# Mutating a nanobody against a bacterial Trm112 family protein

Target, a bacterial Trm112 family protein: MDRKLLDILCCPTSKHPLALLGSSELDRVNRAIIAGGVVRADGSPQADTIKEGLITRDHKLLYRVDDGIPVLLADEAIATTQIADFAR

Starting nanobody, numbered sequentially along the chain: QVQLVESGGGLVQAGGSLRLSCTASGRTSSILALAWFRQAPGKEREFLATVRASDDKLYYMDSVKGRFTISRDKGKNTVYLQMDSLKPEDTAVYYCTASVYDYDLEFYWGQGTQVTVSS

Here is the predicted structure of the unmutated complex.
């Protein structure tokens, strides 16, 4: 995604700033997705791995980026508590 | 704030059945979805089944489809997981979870209930 957007993107619910997931965080998220352990806030499963993600500063919520487009919808948010040892 | 309490876990022989219950209390009107997860020792957490609160749409992990059934009693704020044809591989701590959107989006987890399936 366009990195200039990071300065203005915020969490759609809390309005807190967002950052890109680092490569190790992204790998951990994708391992959990492959294992079938990830659902979105509305209960739907996250079936596909993600190529980019955005995370809140407190590392509680993440949002996927599809083809450079951030999916900033509360219903699509992923709680990091689903992912074991997802700490920063 | 929402509290989740699981019950119904225990020891069962392979091929047997268990029914787990999870009762939600507190500010339950803002629940978006209720779900069951499990975690076996040394393994990742995995979702099993979810119910979306707005329309009761159900989702299942493929590996438990046909064996596990999620259902909901709206009058009691209770979600159930009926587990049939249990295998030793189903041995895990089972967690109830809720996503709640009031002013903020929050996720809650119960303390878990142990299910042990003996061979």
């Amino acid at each position: 995604m366009d990195r200039k957007l990071l300065d203005i993107l915020c969490c759609p619910t809390s309005k807190h700033p967002l950052a890109l997931l680092g490569s190790s965080e992204l790998d951990r998220v994708n391992r959990a997705i492959i294992a079938g352990g990830v659902v979105r806030a509305d209960g739907s499963p996250q079936a596909d791995t993600i190529k980019e993600g955005l995370i809140t500063r407190d590392h509680k919520l993440l949002y996927r980026v599809d083809d450079g487009i951030p999916v900033l919808l509360a219903d699509e948010a992923i709680a990091t508590t689903q992912i074991a040892d997802f700490a920063r | 704030q929402v509290q989740l309490v699981e019950s119904g876990g225990g020891l069962v022989q392979a091929g047997g059945s268990l029914r787990l219950s999870c009762t939600a209390s507190g500010r339950t009107s803002s629940i978006l979805a209720l779900a069951w997860f499990r975690q076996a020792p040394g393994k990742e957490r995995e979702f099993l089944a979810t119910v979306r609160a707005s329309d009761d749409k159900l989702y299942y992990m493929d590996s438990v489809k046909g064996r596990f059934t999620i259902s909901r009693d709206k009058g009691k704020n209770t979600v159930y997981l009926q587990m049939d044809s249990l295998k030793p591989e189903d041995t895990a701590v089972y967690y109830c979870t809720a996503s709640v959107y009031d002013y903020d989006l929050e996720f809650y987890w119960g303390q878990g209930t142990q299910v042990t399936v003996s061979s």

Every structure and binding outcome described here was predicted by computation rather than measured.

## 1. A33->K

In the A33->K variant, predicted recognition of the target was far poorer than in the starting design, which remained the incumbent. The binder's A33, in CDR1, had rested against target D42. Lysine might have paired with that acid, but the complex could not be modelled reliably, perhaps because the long side chain lacked room.

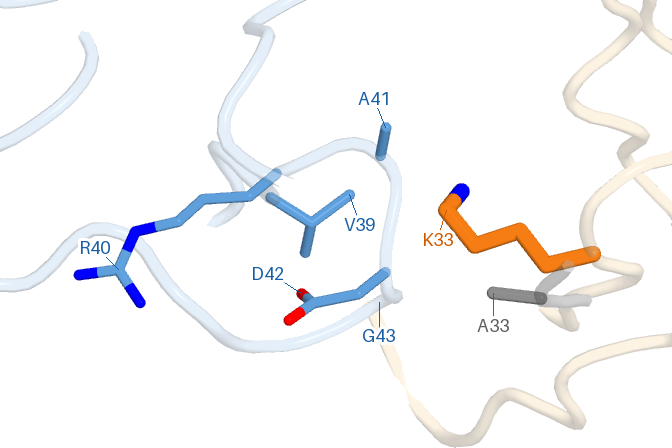
A33->K near target V39, R40, A41, D42 and G43, with the old side chain gray, the new one orange and the target's residues blue. In every panel, a dashed line is a polar contact in that particular model; a bond that most other predictions lack is treated as absent in the text.

## 2. L105->W

L105->W likely made the nanobody a much looser binder than the incumbent. The CDR3 leucine had touched target T13, A41 and L61. With tryptophan, no dependable binding arrangement emerged, suggesting that this largely nonpolar patch accommodated a bulky ring poorly.

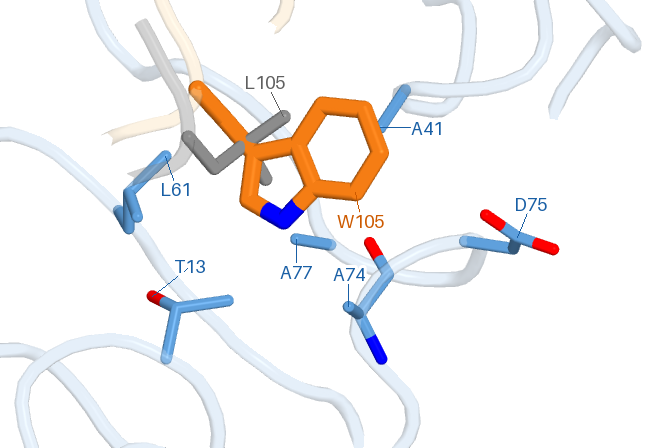
L105->W with target T13, A41, L61, A74, D75 and A77.

## 3. S99->V

Introducing S99->V sharply decreased the binder's predicted affinity. Serine in CDR3 had lain against target A41 and hydrogen-bonded to its backbone. Valine has no hydroxyl and adds a branch, and either difference could explain why the variant's placement on the target became uncertain.

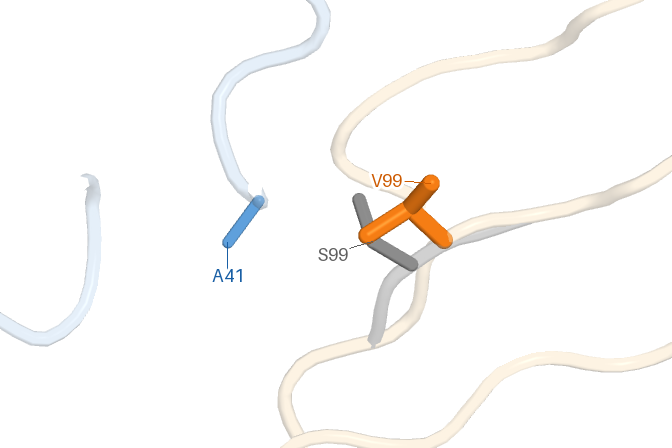
S99->V beside target A41.

## 4. L105->Q

The L105->Q variant was predicted to be a far worse binder. Glutamine is close to leucine in size, but it offered a polar amide where leucine had met the hydrocarbon of target A41 and L61. No trustworthy complex resulted, consistent with a need for a nonpolar side chain here.

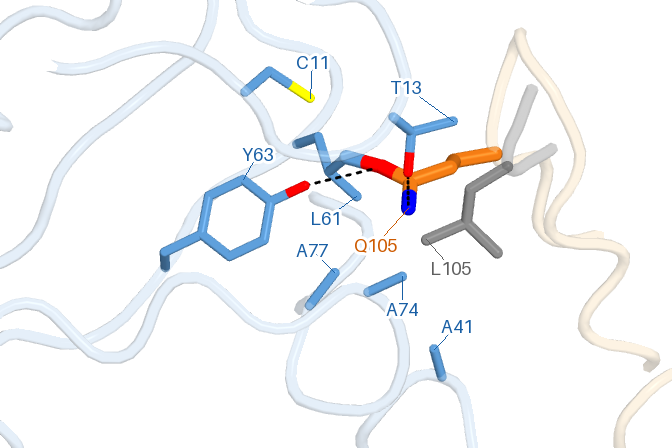
L105->Q with target C11, T13, A41, L61, Y63, A74 and A77.

## 5. F107->I

With F107->I, modelled recognition was much poorer than in the incumbent. The CDR3 phenylalanine had covered target A41, L61 and A79, whereas the isoleucine variant had no well-defined position on the target. Hydrophobicity alone seemed insufficient, and the ring's reach or flat shape may have mattered.

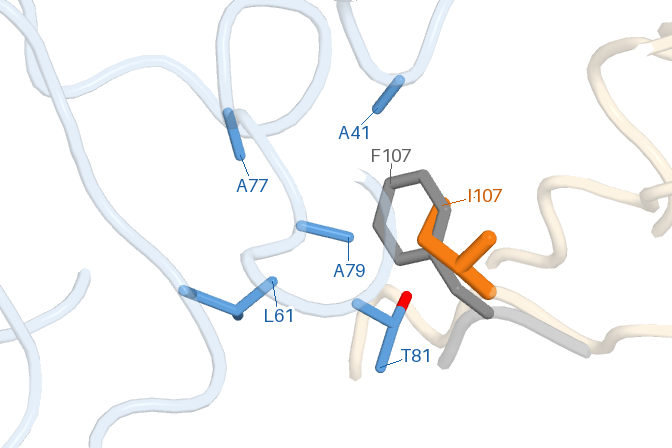
F107->I, with the variant laid onto the earlier design's pose, near target A41, L61, A77, A79 and T81.

## 6. S99->I

S99->I was expected to make the binder much looser. Like valine, isoleucine could not replace the serine's hydrogen bond to the backbone of target A41, and it needed still more space. The modelled complex was again unreliable.

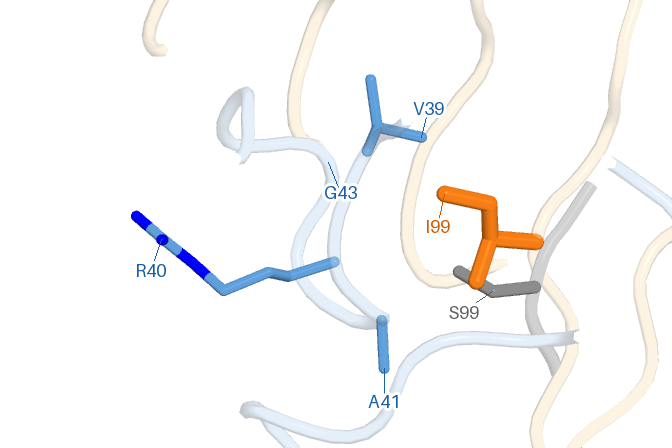
S99->I with target V39, R40, A41 and G43.

## 7. R52->G

Introducing R52->G caused a large drop in predicted affinity. The CDR2 arginine had lain against target D42 and formed a salt bridge with it. Glycine removed both charge and contact surface, and may also have made the loop more flexible. The binder could no longer be placed with confidence.

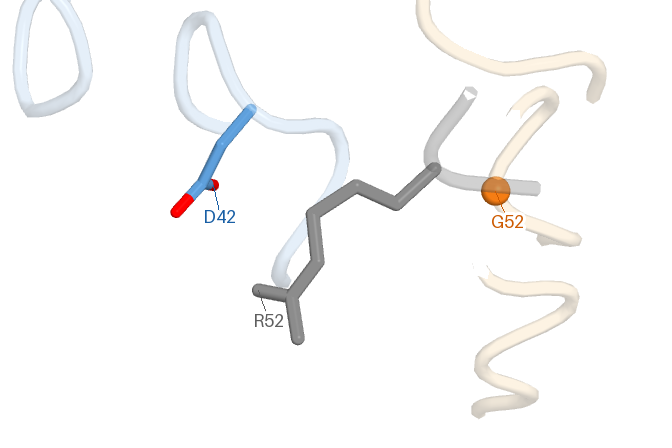
R52->G beside target D42.

## 8. S99->M

S99->M gave what was probably a far worse binder, and its predicted docking was uncertain. Methionine is flexible and unbranched, so branching alone could not account for the results at this position. All three replacements were larger than serine and lacked its hydroxyl for bonding to target A41.

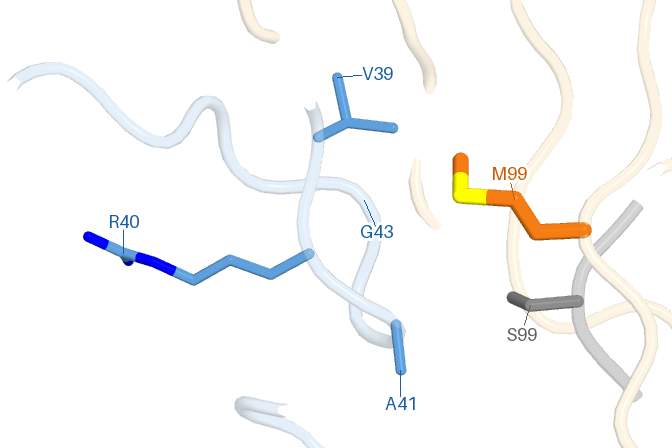
S99->M with target V39, R40, A41 and G43.

## 9. Y101->N

In the Y101->N variant, predicted recognition was improved, and it became the incumbent. The CDR3 tyrosine had leaned on target T13 and A74, which asparagine only grazed. Meanwhile, the binder's D104 gained a hydrogen bond to target T13. The benefit may have been indirect, with removal of the ring letting the loop settle differently.

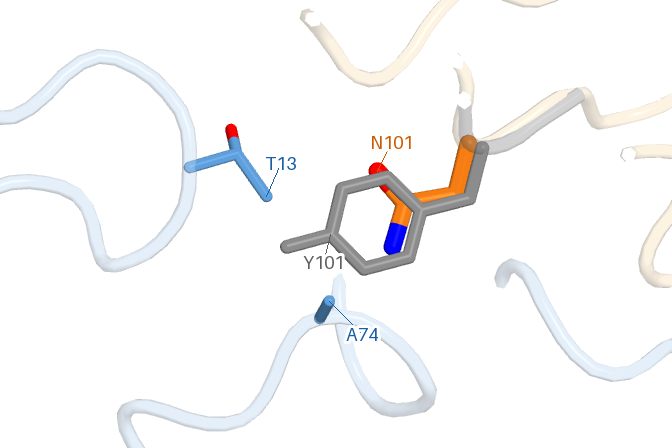
Y101->N with target T13 and A74.

## 10. A33->N

A33->N likely made the binder far looser than the incumbent, which now carried N101. Asparagine could in principle hydrogen-bond to target D42, which alanine had simply touched, yet no credible complex was obtained. Together with the lysine result, this suggested little tolerance for larger, polar side chains here.

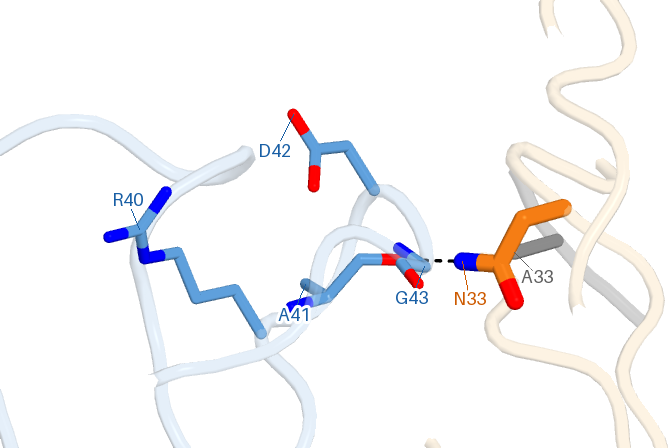
A33->N with target R40, A41, D42 and G43.

## 11. L105->I

Introducing L105->I increased predicted affinity, and the Y101->N + L105->I variant became the incumbent. Isoleucine kept leucine's contacts with target A41 and L61 but exchanged T13 for A74 and A77. Since the two residues are isomers, shape was the likely cause, with the earlier branch suiting this nonpolar patch.

Other binder residues shifted too. In the framework, F37 traded target Q82 for target G37, E44 reached target A35, and F47 made a backbone-to-backbone hydrogen bond with target G36, as in the starting design. In CDR3, F107 lost touch with target A41.

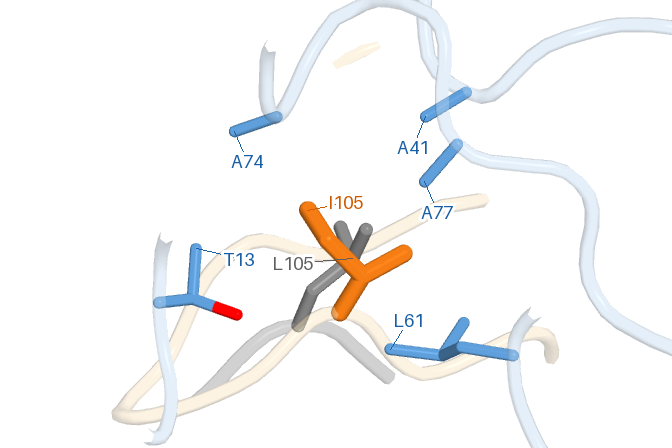
L105->I with target T13, A41, L61, A74 and A77.

## 12. N101->L

N101->L was predicted to be a roughly neutral change, and N101 was kept. Leucine made fuller contact with target T13 than asparagine had, while the binder's I105 lost target A77. That a polar and a nonpolar residue fared alike suggested that the earlier gain came from losing tyrosine rather than from asparagine's amide.

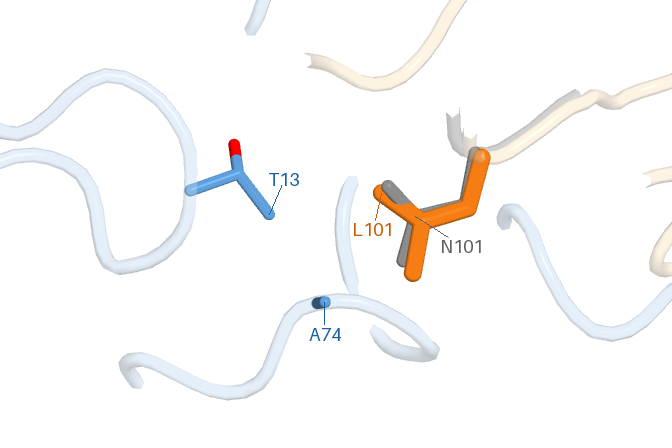
N101->L with target T13 and A74.

## 13. T50->Y

In the T50->Y variant, computed recognition was far poorer than in the incumbent. The CDR2 threonine had sat against target G43 and hydrogen-bonded to its backbone. Tyrosine carries its hydroxyl much farther out, on a ring that probably did not fit, and the binder found no convincing position.

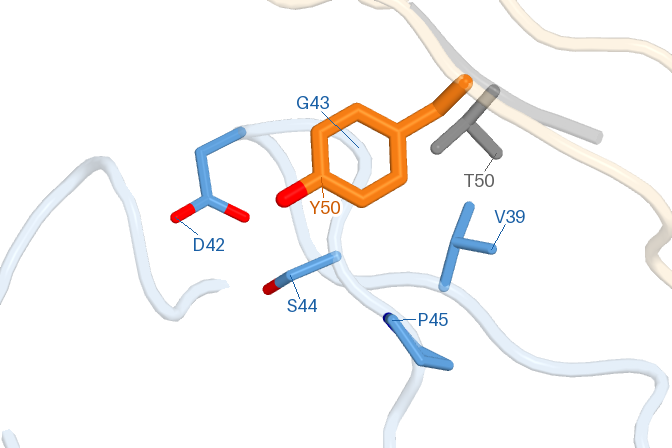
T50->Y with target V39, D42, G43, S44 and P45.

## 14. I105->Q

I105->Q likely made the binder much looser. Isoleucine had touched target A41, L61, A74 and A77, but glutamine held no persistent contact. The binder's A33 lost target D42, and its D104 lost the hydrogen bond to target T13. A new backbone hydrogen bond from D104 to target K60 and a contact between binder E106 and target L61 did not compensate. Again, a polar side chain seemed ill suited to this position.

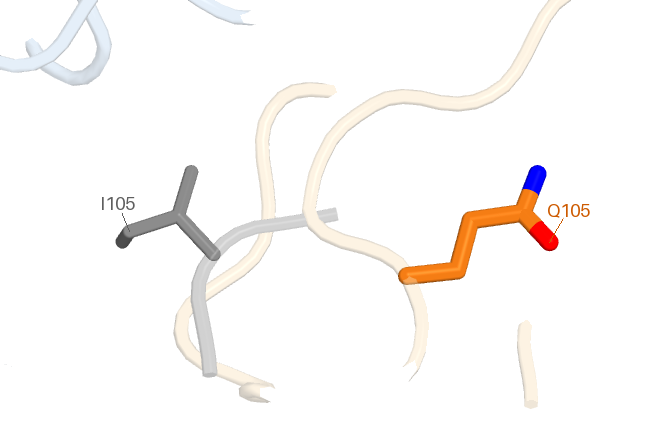
I105->Q, with the old binder laid onto the new pose and no target residue close enough to be drawn.

## 15. I105->W

Introducing I105->W greatly decreased predicted affinity. Tryptophan still touched target A41 and L61, and reached I78 and A79 in place of A74 and A77. However, the binder's L32 and S99 lost their packing against target A41, and its A33 lost target D42. The large ring may have made its own contacts by pushing that target loop away from the rest of the binder.

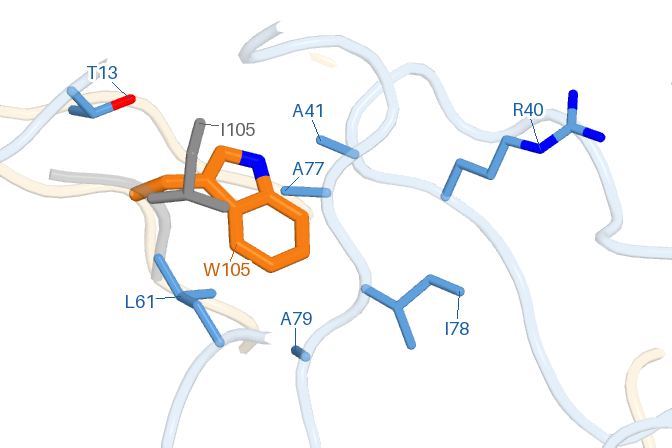
I105->W with target T13, R40, A41, L61, A77, I78 and A79.

## 16. T50->L

The T50->L variant was probably a far worse binder. Leucine could not supply threonine's hydrogen bond to target G43, and the prediction gave no dependable complex. As with tyrosine, extra bulk may have obstructed the close approach that a target glycine allows.

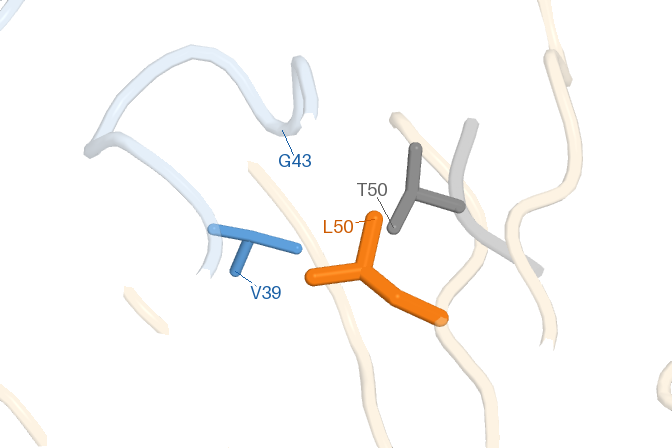
T50->L with target V39 and G43.

## 17. L32->V

With L32->V, predicted recognition was about equal to that of the incumbent, so leucine stayed. This CDR1 residue switched its contact from target A41 to D42, while the binder's I105 lost target A74 and A77. The contacts did not explain why those losses carried no clear cost.

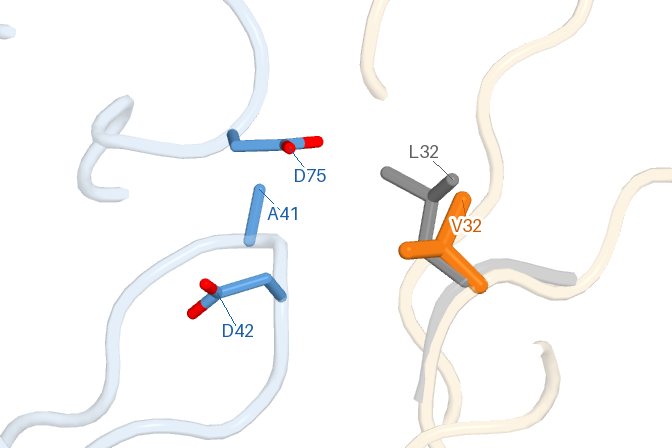
L32->V with target A41, D42 and D75.

## 18. T50->A

T50->A likely made the binder looser than the incumbent, though by less than tyrosine or leucine had. Alanine still touched target G43 but lost the hydrogen bond, and a new contact between binder I105 and target T13 did not make up for it. The series suggested that the hydroxyl helped and that excess bulk cost more than its absence alone.

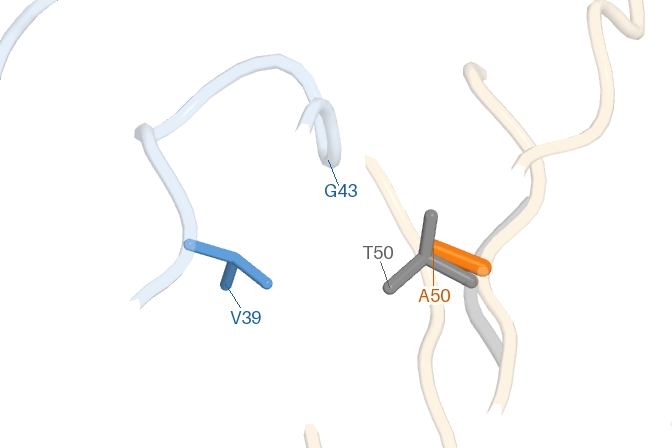
T50->A with target V39 and G43.

## The resulting design and what the target wants

The best design was Y101->N + L105->I. It was predicted to bind far better than the starting nanobody, and its interface was modelled with confidence.

Final sequence: QVQLVESGGGLVQAGGSLRLSCTASGRTSSILALAWFRQAPGKEREFLATVRASDDKLYYMDSVKGRFTISRDKGKNTVYLQMDSLKPEDTAVYYCTASVNDYDIEFYWGQGTQVTVSS

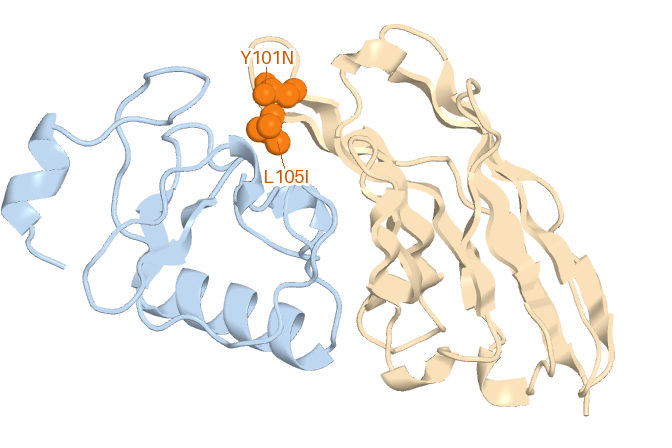
The whole final complex, with the target pale blue, the binder pale orange and the side chains that differ from the start as orange spheres.

The predictions favored a close fit around the target loop from A41 to P45. This called for small hydroxyl residues at binder positions 50 and 99, where threonine and serine bonded to the backbone of target G43 and A41. Target D42 was best met by alanine at binder position 33 and the salt-bridging arginine at 52. Every enlargement tried at 33, 50 or 99 was strongly disfavored, as was removing the arginine side chain.

In CDR3, the predictions favored a medium-sized aliphatic residue at 105, with isoleucine ahead of leucine, against target A41, L61, A74 and A77. Glutamine and tryptophan were the side chains to avoid there. Position 107 preferred phenylalanine to isoleucine, with the ring finally lying against target V39, A79 and Q82. Position 101 did better without tyrosine, accepting asparagine or leucine, and the binder's D104 supplied a hydrogen bond to target T13. In CDR1, position 32 tolerated leucine or valine.

The binder's Y59 in CDR2 lay along target G43 to P45, while its framework residues F37, E44, R45, F47 and W109 met target A35 to G37, V39, P45, T81 and Q82. These positions were not mutated, so their preferences remained untested. Overall, the predictions favored preserving the hydrogen bonds to the target's backbone and refining side-chain shape in CDR3 over adding bulk.